Researcher: A loop phenylalanine stands out at this site on an SMI1/KNR4 family protein from Pseudomonas, a hydrophobic ring on a surface rich in acidic residues.

The target sequence is: MQDLIKRMDGWLQQHRAAYYATLANGVSVAAFEDYERRTGITLPADLRALWSWKDGSTEEALFTNHMFISVEDSMSSKLELDGMIGSDFEDPEWWKRQWVPFTQSFGGDHLCIDIVSEKPGEIIDFWHDDPRREVVAPTLEDWLRSLVEIMESGRLELA

The starting design, a 70-residue helical minibinder, is: SNKAKLIRKRPREIDKAFRKIKEKKPEVIEEVNKKLFKVLGKLLRSGKRDYDSREKYYDEMDEILKKYEQ

Predicted structure:
């Protein structure tokens, strides 16, 4: 994780300086403790590393259709979605309490880390209006490696 | 419910319009993307998650998209 974060940090400073300037400072342990207290889950170390680096942006997407969101915005989205289980969500597989969102699209799609599965740390592609729930990476580290390789190869799509 | 329909329908329409612009006018798509995410950022910073607040932000996104569909 730390080597990949360092590579992404350097690449963003060099190639997307305006975006880099919108990133909020990384959060402290107190923010993670508040998240865990209010949601009842344990944040994985790799996700803590990501939010310790930077606390997302509220101005631009990190890639394609996804904004890297703050720990606070993640918690707010999760609390809202958790509250819809058994009421607005008829399908019990629509949203799960073990999912932690860390990105958001215009329409409320998320990449989420699944913290309580047979393969803990899987990255789930949550669609706000589609029941598909694809595993897009086996871990957050694998997901970040793929993103950084796309960045460094000059193939990152911003839209 | 009406809440679930509003959450699903408006973003689907926005995604569809965005894809049309990306296909037909790829040279402006980064500019459009930036404008749409600024609107999302306003919603997030407001802390307001009720339907009336979301609808206003979706209306703003729709107005942005209409300008580029000409």

How do they meet?

Modeller: Structures and binding changes alike are computed here, not measured in a lab. Binder F18, L36, F37 and L40 gather around that phenylalanine, target F106. Binder K22 and N33 hydrogen-bond to the backbone at the target's C-terminus, while R45 reaches target T58 and R54 pairs with target E80.

Researcher: What happens with F37R and R45K in the binder's second helix?

Modeller: The variant ranks far worse than the start. F37 lies against a patch including target A61, N65, M67 and F106, and R45 hydrogen-bonds to both the backbone and side chain of target T58. Arginine's charge may suit that patch poorly, and lysine offers fewer hydrogen-bonding options, but the variant cannot be placed reliably enough to tell.

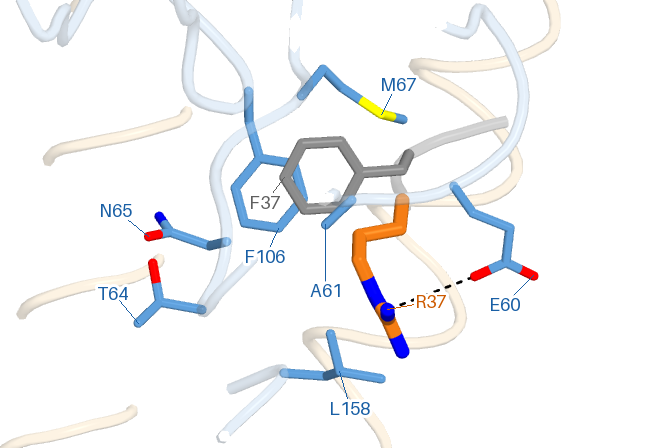
Binder F37R near target A61, N65, M67 and F106, with the old side chain gray, the new one orange and target residues blue. Each close-up shows one of several predicted models, with close polar atoms joined by dashes; some don't hold up in repeat predictions, and the text doesn't count them.

Researcher: And D15E with F37G?

Modeller: Predicted binding is reduced. Binder D15 sits near target D109, and glutamate keeps that pairing of like charges. Glycine leaves no side chain facing target M67 and tends to loosen helices. Either could matter, though the new contacts are uncertain.

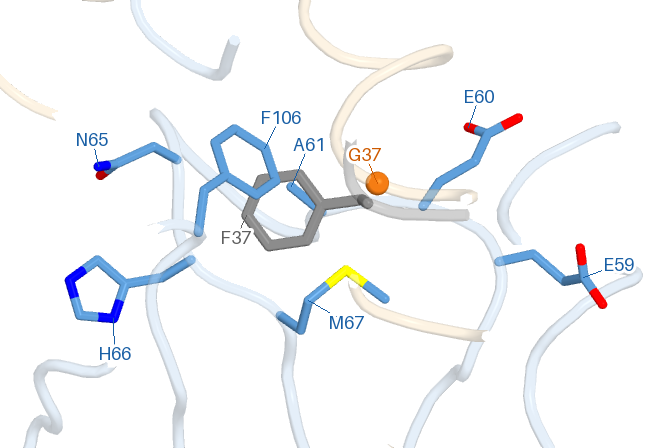
Binder F37G beside target A61, N65, M67 and F106.

Researcher: How about R8D and E30F?

Modeller: They rank worse, with no dependable pose. Binder R8 only grazes target W94 and H128, and E30 has no lasting contact, so lost contacts explain little. Swapping a positive charge for a negative one near target D129 may be unfavorable.

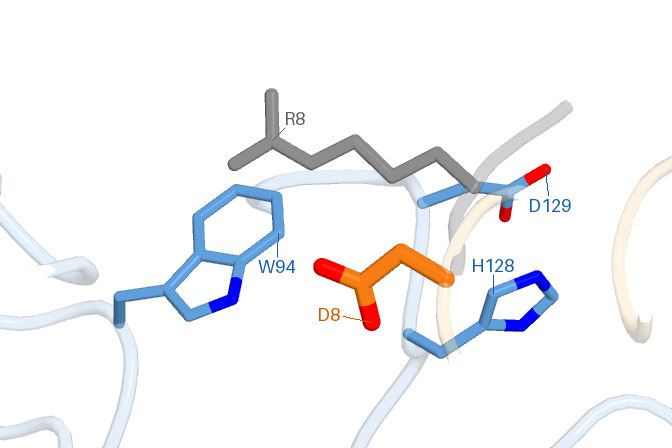
Binder R8D with target W94, H128 and D129.

Researcher: What do I7V and G41A do?

Modeller: The modelled interface deteriorates. Binder I7 just brushes target M84, as G41 does target T58. Such faint contacts don't explain the result, and the variant's placement is unclear.

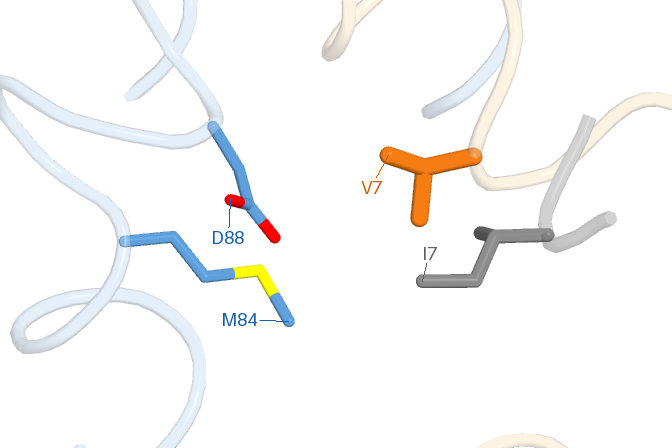
Binder I7V near target M84 and D88.

Researcher: R12D together with L44S?

Modeller: That pair is predicted to diminish binding sharply. Binder R12 is at the fringe of target H128 and D129, while L44 rests against target D73. Without a trustworthy pose, I can only infer that aspartate is repelled by D129 or that serine is too small to replace leucine's packing.

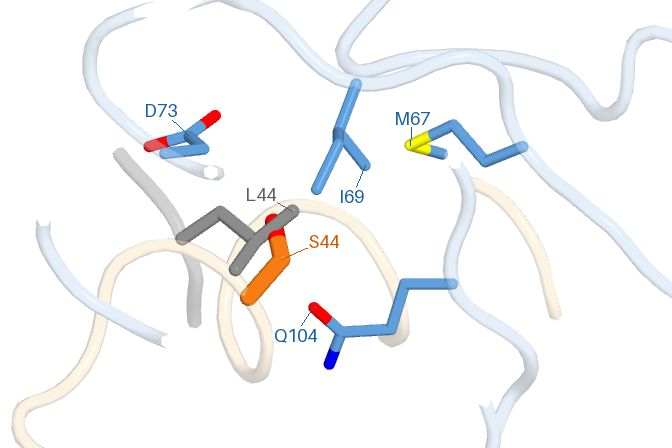
Binder L44S, overlaid on the earlier design's pose, with target M67, I69, D73 and Q104.

Researcher: What about I7N and L44V?

Modeller: This ranks worse, so the start remains the current lead. Asparagine puts a polar group where I7 skims target M84. Valine is shorter than leucine and less comfortable in a helix, so it may reach target D73 poorly. The new geometry is unresolved.

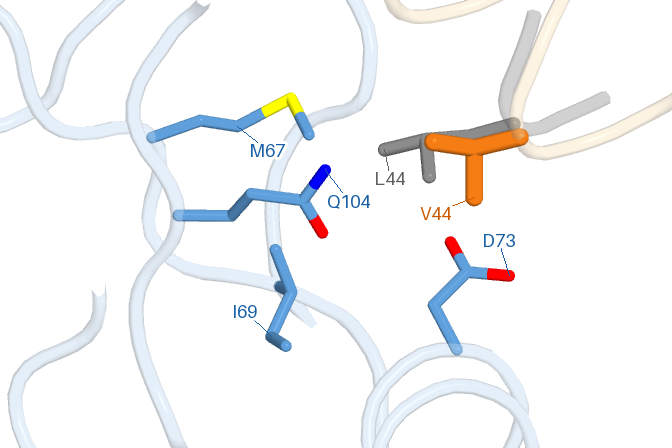
Binder L44V with target M67, I69, D73 and Q104.

Researcher: And P11R with R54K?

Modeller: Predicted binding is greatly improved, and both edits pass into the current lead. In helix 1, R11 lies against target G107 and H128, as proline does in the start. In helix 3, K54 keeps the salt bridge to target E80. New hydrogen bonds appear elsewhere, from binder D15 to target H128 and from binder N33 to the backbone of target T64. Removing proline may regularize the helix, and positive charge suits an acidic surface, but neither edit is tested alone.

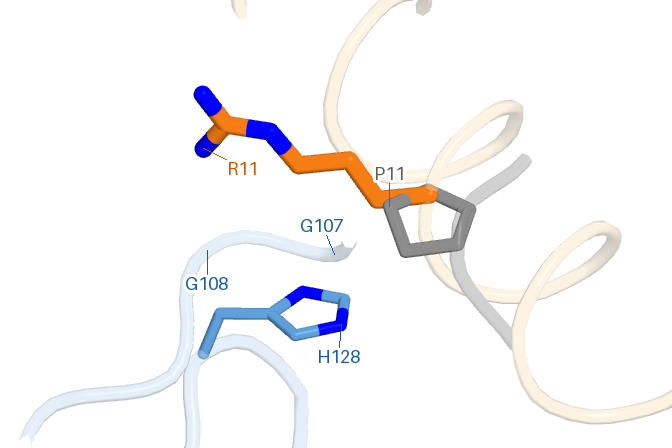
Binder P11R beside target G107, G108 and H128.

Researcher: On that lead, what do N33I and F37N give?

Modeller: The modelled interface deteriorates badly. Binder N33 hydrogen-bonds to the backbone of target T64 and L158, which isoleucine's side chain cannot do; I33 simply rests on target N65 and A159. N37 hardly reaches the patch F37 covers. Despite some new packing elsewhere, binder K22, I29 and E30 lose their hold on the target's C-terminus, possibly because N33 helps position it.

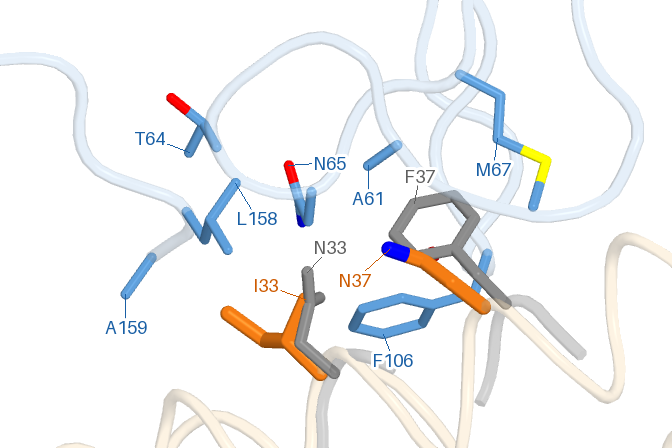
Binder F37N and N33I with target T64, N65, M67, F106, L158 and A159.

Researcher: What if N33I comes with L43M?

Modeller: It also ranks far worse than the current lead. Binder position 43 has no persistent contact with either side chain. I33 touches target N65, F106 and A159, but the backbone hydrogen bonds vanish again, as do K22's bond to target A159 and the lead's salt bridge from R12 to target D129. Both variants suggest that packing cannot replace asparagine's amide here, though neither isolates it.

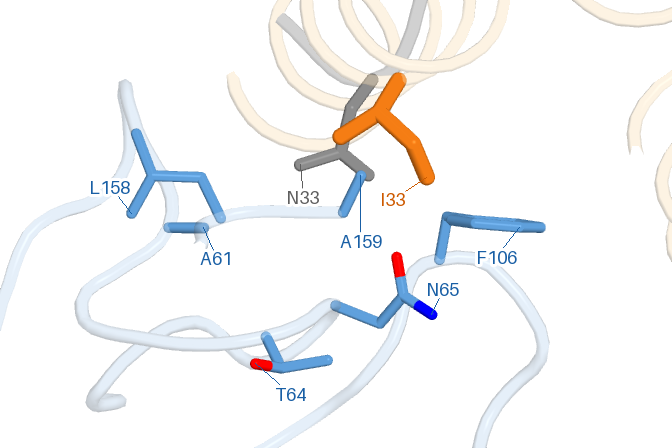
Binder N33I among target T64, N65, F106, L158 and A159.

Researcher: How do I29W and Y51M fare?

Modeller: Predicted binding is strongly reduced, and no reliable arrangement emerges. Binder I29 sits against target A159, whereas Y51 has no regular target partner. Tryptophan may crowd the target's C-terminus, although an effect of Y51M on the binder's fold is also possible.

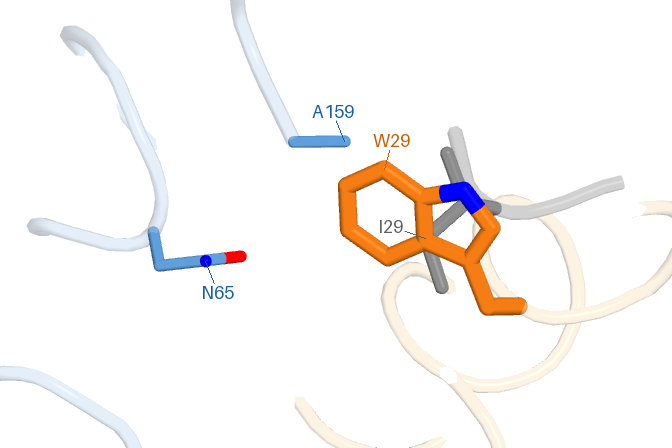
Binder I29W near target N65 and A159.

Researcher: And S1N with R12Y?

Modeller: The variant ranks much worse. Binder residue 1 keeps its backbone hydrogen bond to target D88. Y12 lies against target D129 but cannot form arginine's salt bridge. Binder D15 also loses its bond to target H128, while R49 gains one to target S76. The missing charge pair is a plausible cause.

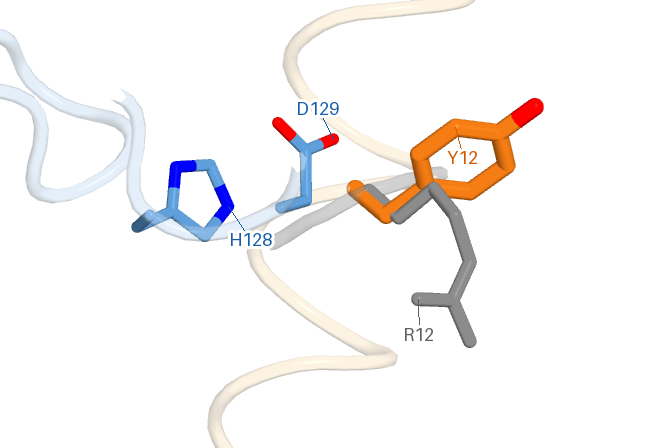
Binder R12Y beside target H128 and D129.

Researcher: What comes of D15S and L40Y?

Modeller: They are predicted to diminish binding. Y40 retains leucine's contacts with target M67 and F106 and adds a hydrogen bond to target Q104. S15 removes the like charge near target D109 but gives up the bond to target H128. Other contacts form, yet binder R12 loses its bridge to target D129 and N33 its bond to target T64. The gains apparently fail to offset those losses.

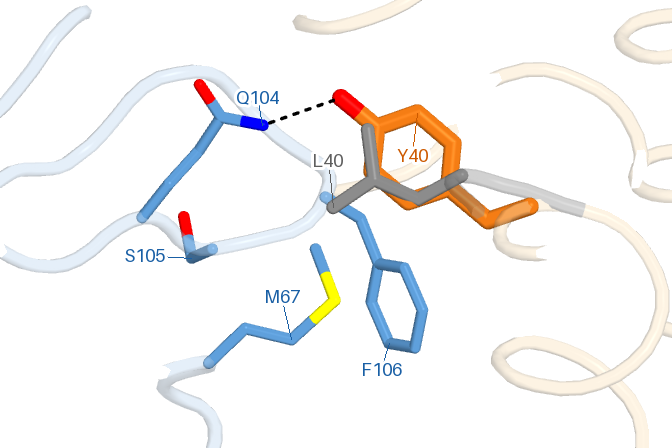
Binder L40Y with target M67, Q104, S105 and F106.

Researcher: K34Y plus R45Y?

Modeller: The modelled interface deteriorates severely, leaving the pose in doubt. Binder K34 lightly touches target E60, and R45 hydrogen-bonds to target T58. The tyrosines remove positive charge beside an acidic loop and probably cannot reproduce arginine's bonding geometry.

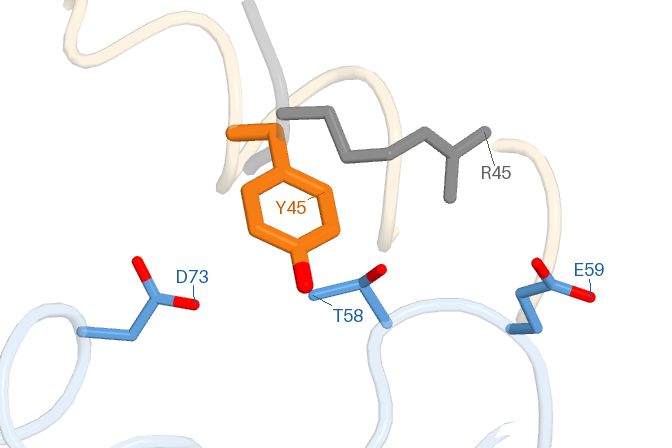
Binder R45Y, overlaid on the earlier design's pose, with target T58, E59 and D73.

Researcher: What about R8K and R12L?

Modeller: That variant ranks worse. Binder R8 brushes target D88 and H128, and K8 only the latter. L12 still touches target D129 but has no charge to pair with it. As with tyrosine, contact alone seems a poor substitute for the salt bridge.

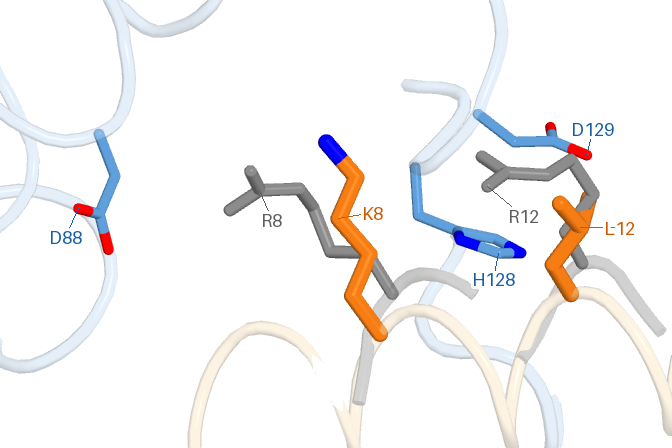
Binder R12L and R8K near target D88, H128 and D129.

Researcher: And R11L with F18L?

Modeller: Predicted binding falls steeply. In the current lead, R11 lies along target G107 and H128, and F18 meets target F106. The leucines remove a positive charge and an aromatic partner together. Either loss could be responsible, and the variant's position is too uncertain to distinguish them.

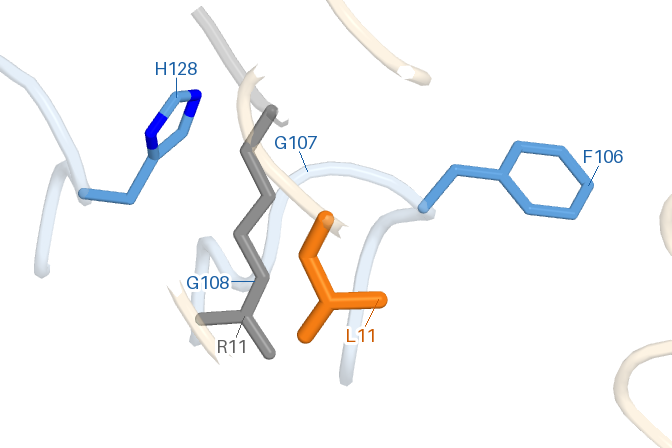
Binder R11L with target F106, G107, G108 and H128.

Researcher: How does R12L do alongside D15E?

Modeller: It ranks far worse. L12 scarcely reaches target H128 and D129, and the salt bridge is gone. E15 touches target F106 but loses the hydrogen bond to target H128 while staying near the negative charge of target D109. The drop exceeds that of R12L with R8K, hinting that the longer acid carries its own cost.

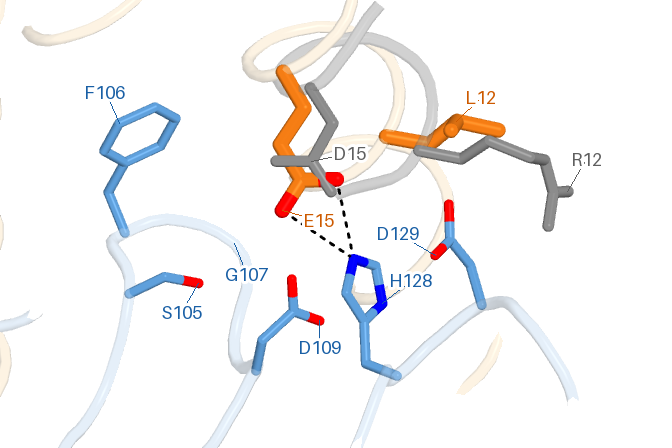
Binder D15E and R12L with target F106, D109, H128 and D129.

Researcher: What do F37N and E55M give?

Modeller: The modelled interface improves greatly, and this becomes the current lead. N37 keeps only target M67 from phenylalanine's broad patch, and binder position 55 has no stable target contact before or after. New packing appears elsewhere: binder A4 on target D88, R8 on target D129 and N33 on target N65.

The contacts at the edited positions don't explain the gain. A smaller residue 37 may let the binder settle differently, or methionine may stabilize helix 3. F37N also occurs in a much poorer variant, with N33I, so its value may depend on keeping N33, but it cannot be credited apart from E55M.

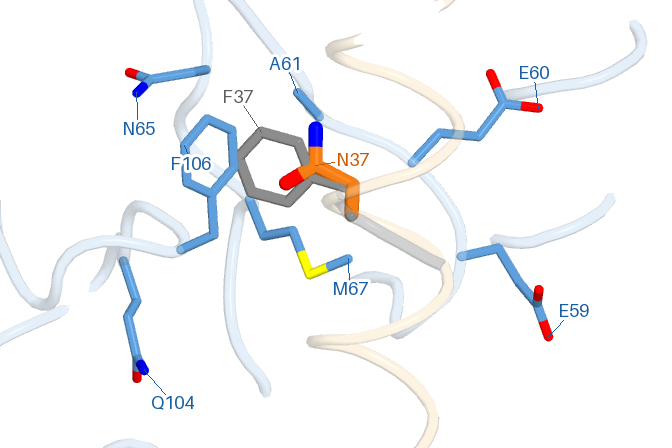
Binder F37N near target A61, N65, M67, Q104 and F106.

Researcher: Which design ranks best overall?

Modeller: That one, carrying P11R, F37N, R54K and E55M. It ranks far better than the start, and its interface is predicted with confidence.

Its sequence is: SNKAKLIRKRRREIDKAFRKIKEKKPEVIEEVNKKLNKVLGKLLRSGKRDYDSKMKYYDEMDEILKKYEQ

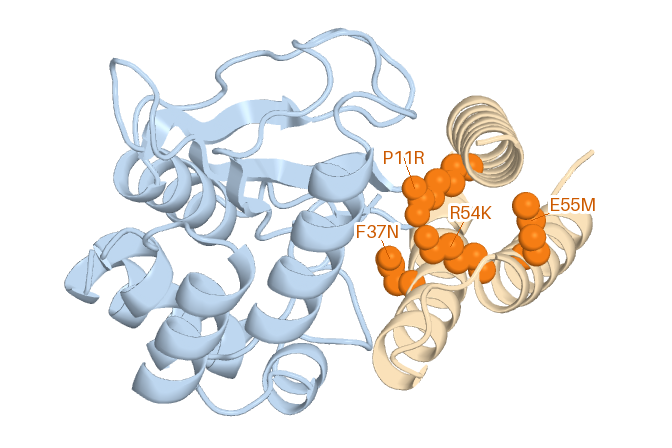
The whole final complex, with the target pale blue, the binder pale orange and side chains that differ from the start as orange spheres.

Researcher: So what does this target want from a binder?

Modeller: The predictions favor a hydrophobic cradle for target F106, supplied here by binder I14, F18, L36, L40 and M61, with L44 resting against target D73. Around it they favor positive side chains facing the target's acids: binder R8 and R12 at target D129, R45 at target E59 and T58, and R49 and K54 at target E80. Binder R11 covers target G107, G108 and H128.

Short polar side chains appear to matter too. Binder N33 bonds to the backbone of target T64 and L158, with K22 and I29 holding target A159 nearby. Binder D15 bonds to target H128 despite the neighboring acid. Position 37 need not be aromatic, since asparagine serves alongside N33 and M55.

Because the edits come in pairs, the warnings are inferences. The predictions disfavor acids at binder positions 8 and 12, uncharged replacements for R12, isoleucine at 33, tryptophan at 29, arginine or glycine at 37, smaller residues at 44, and replacing D15 or R45. Extra packing is not expected to help when it costs a well-placed hydrogen bond or salt bridge.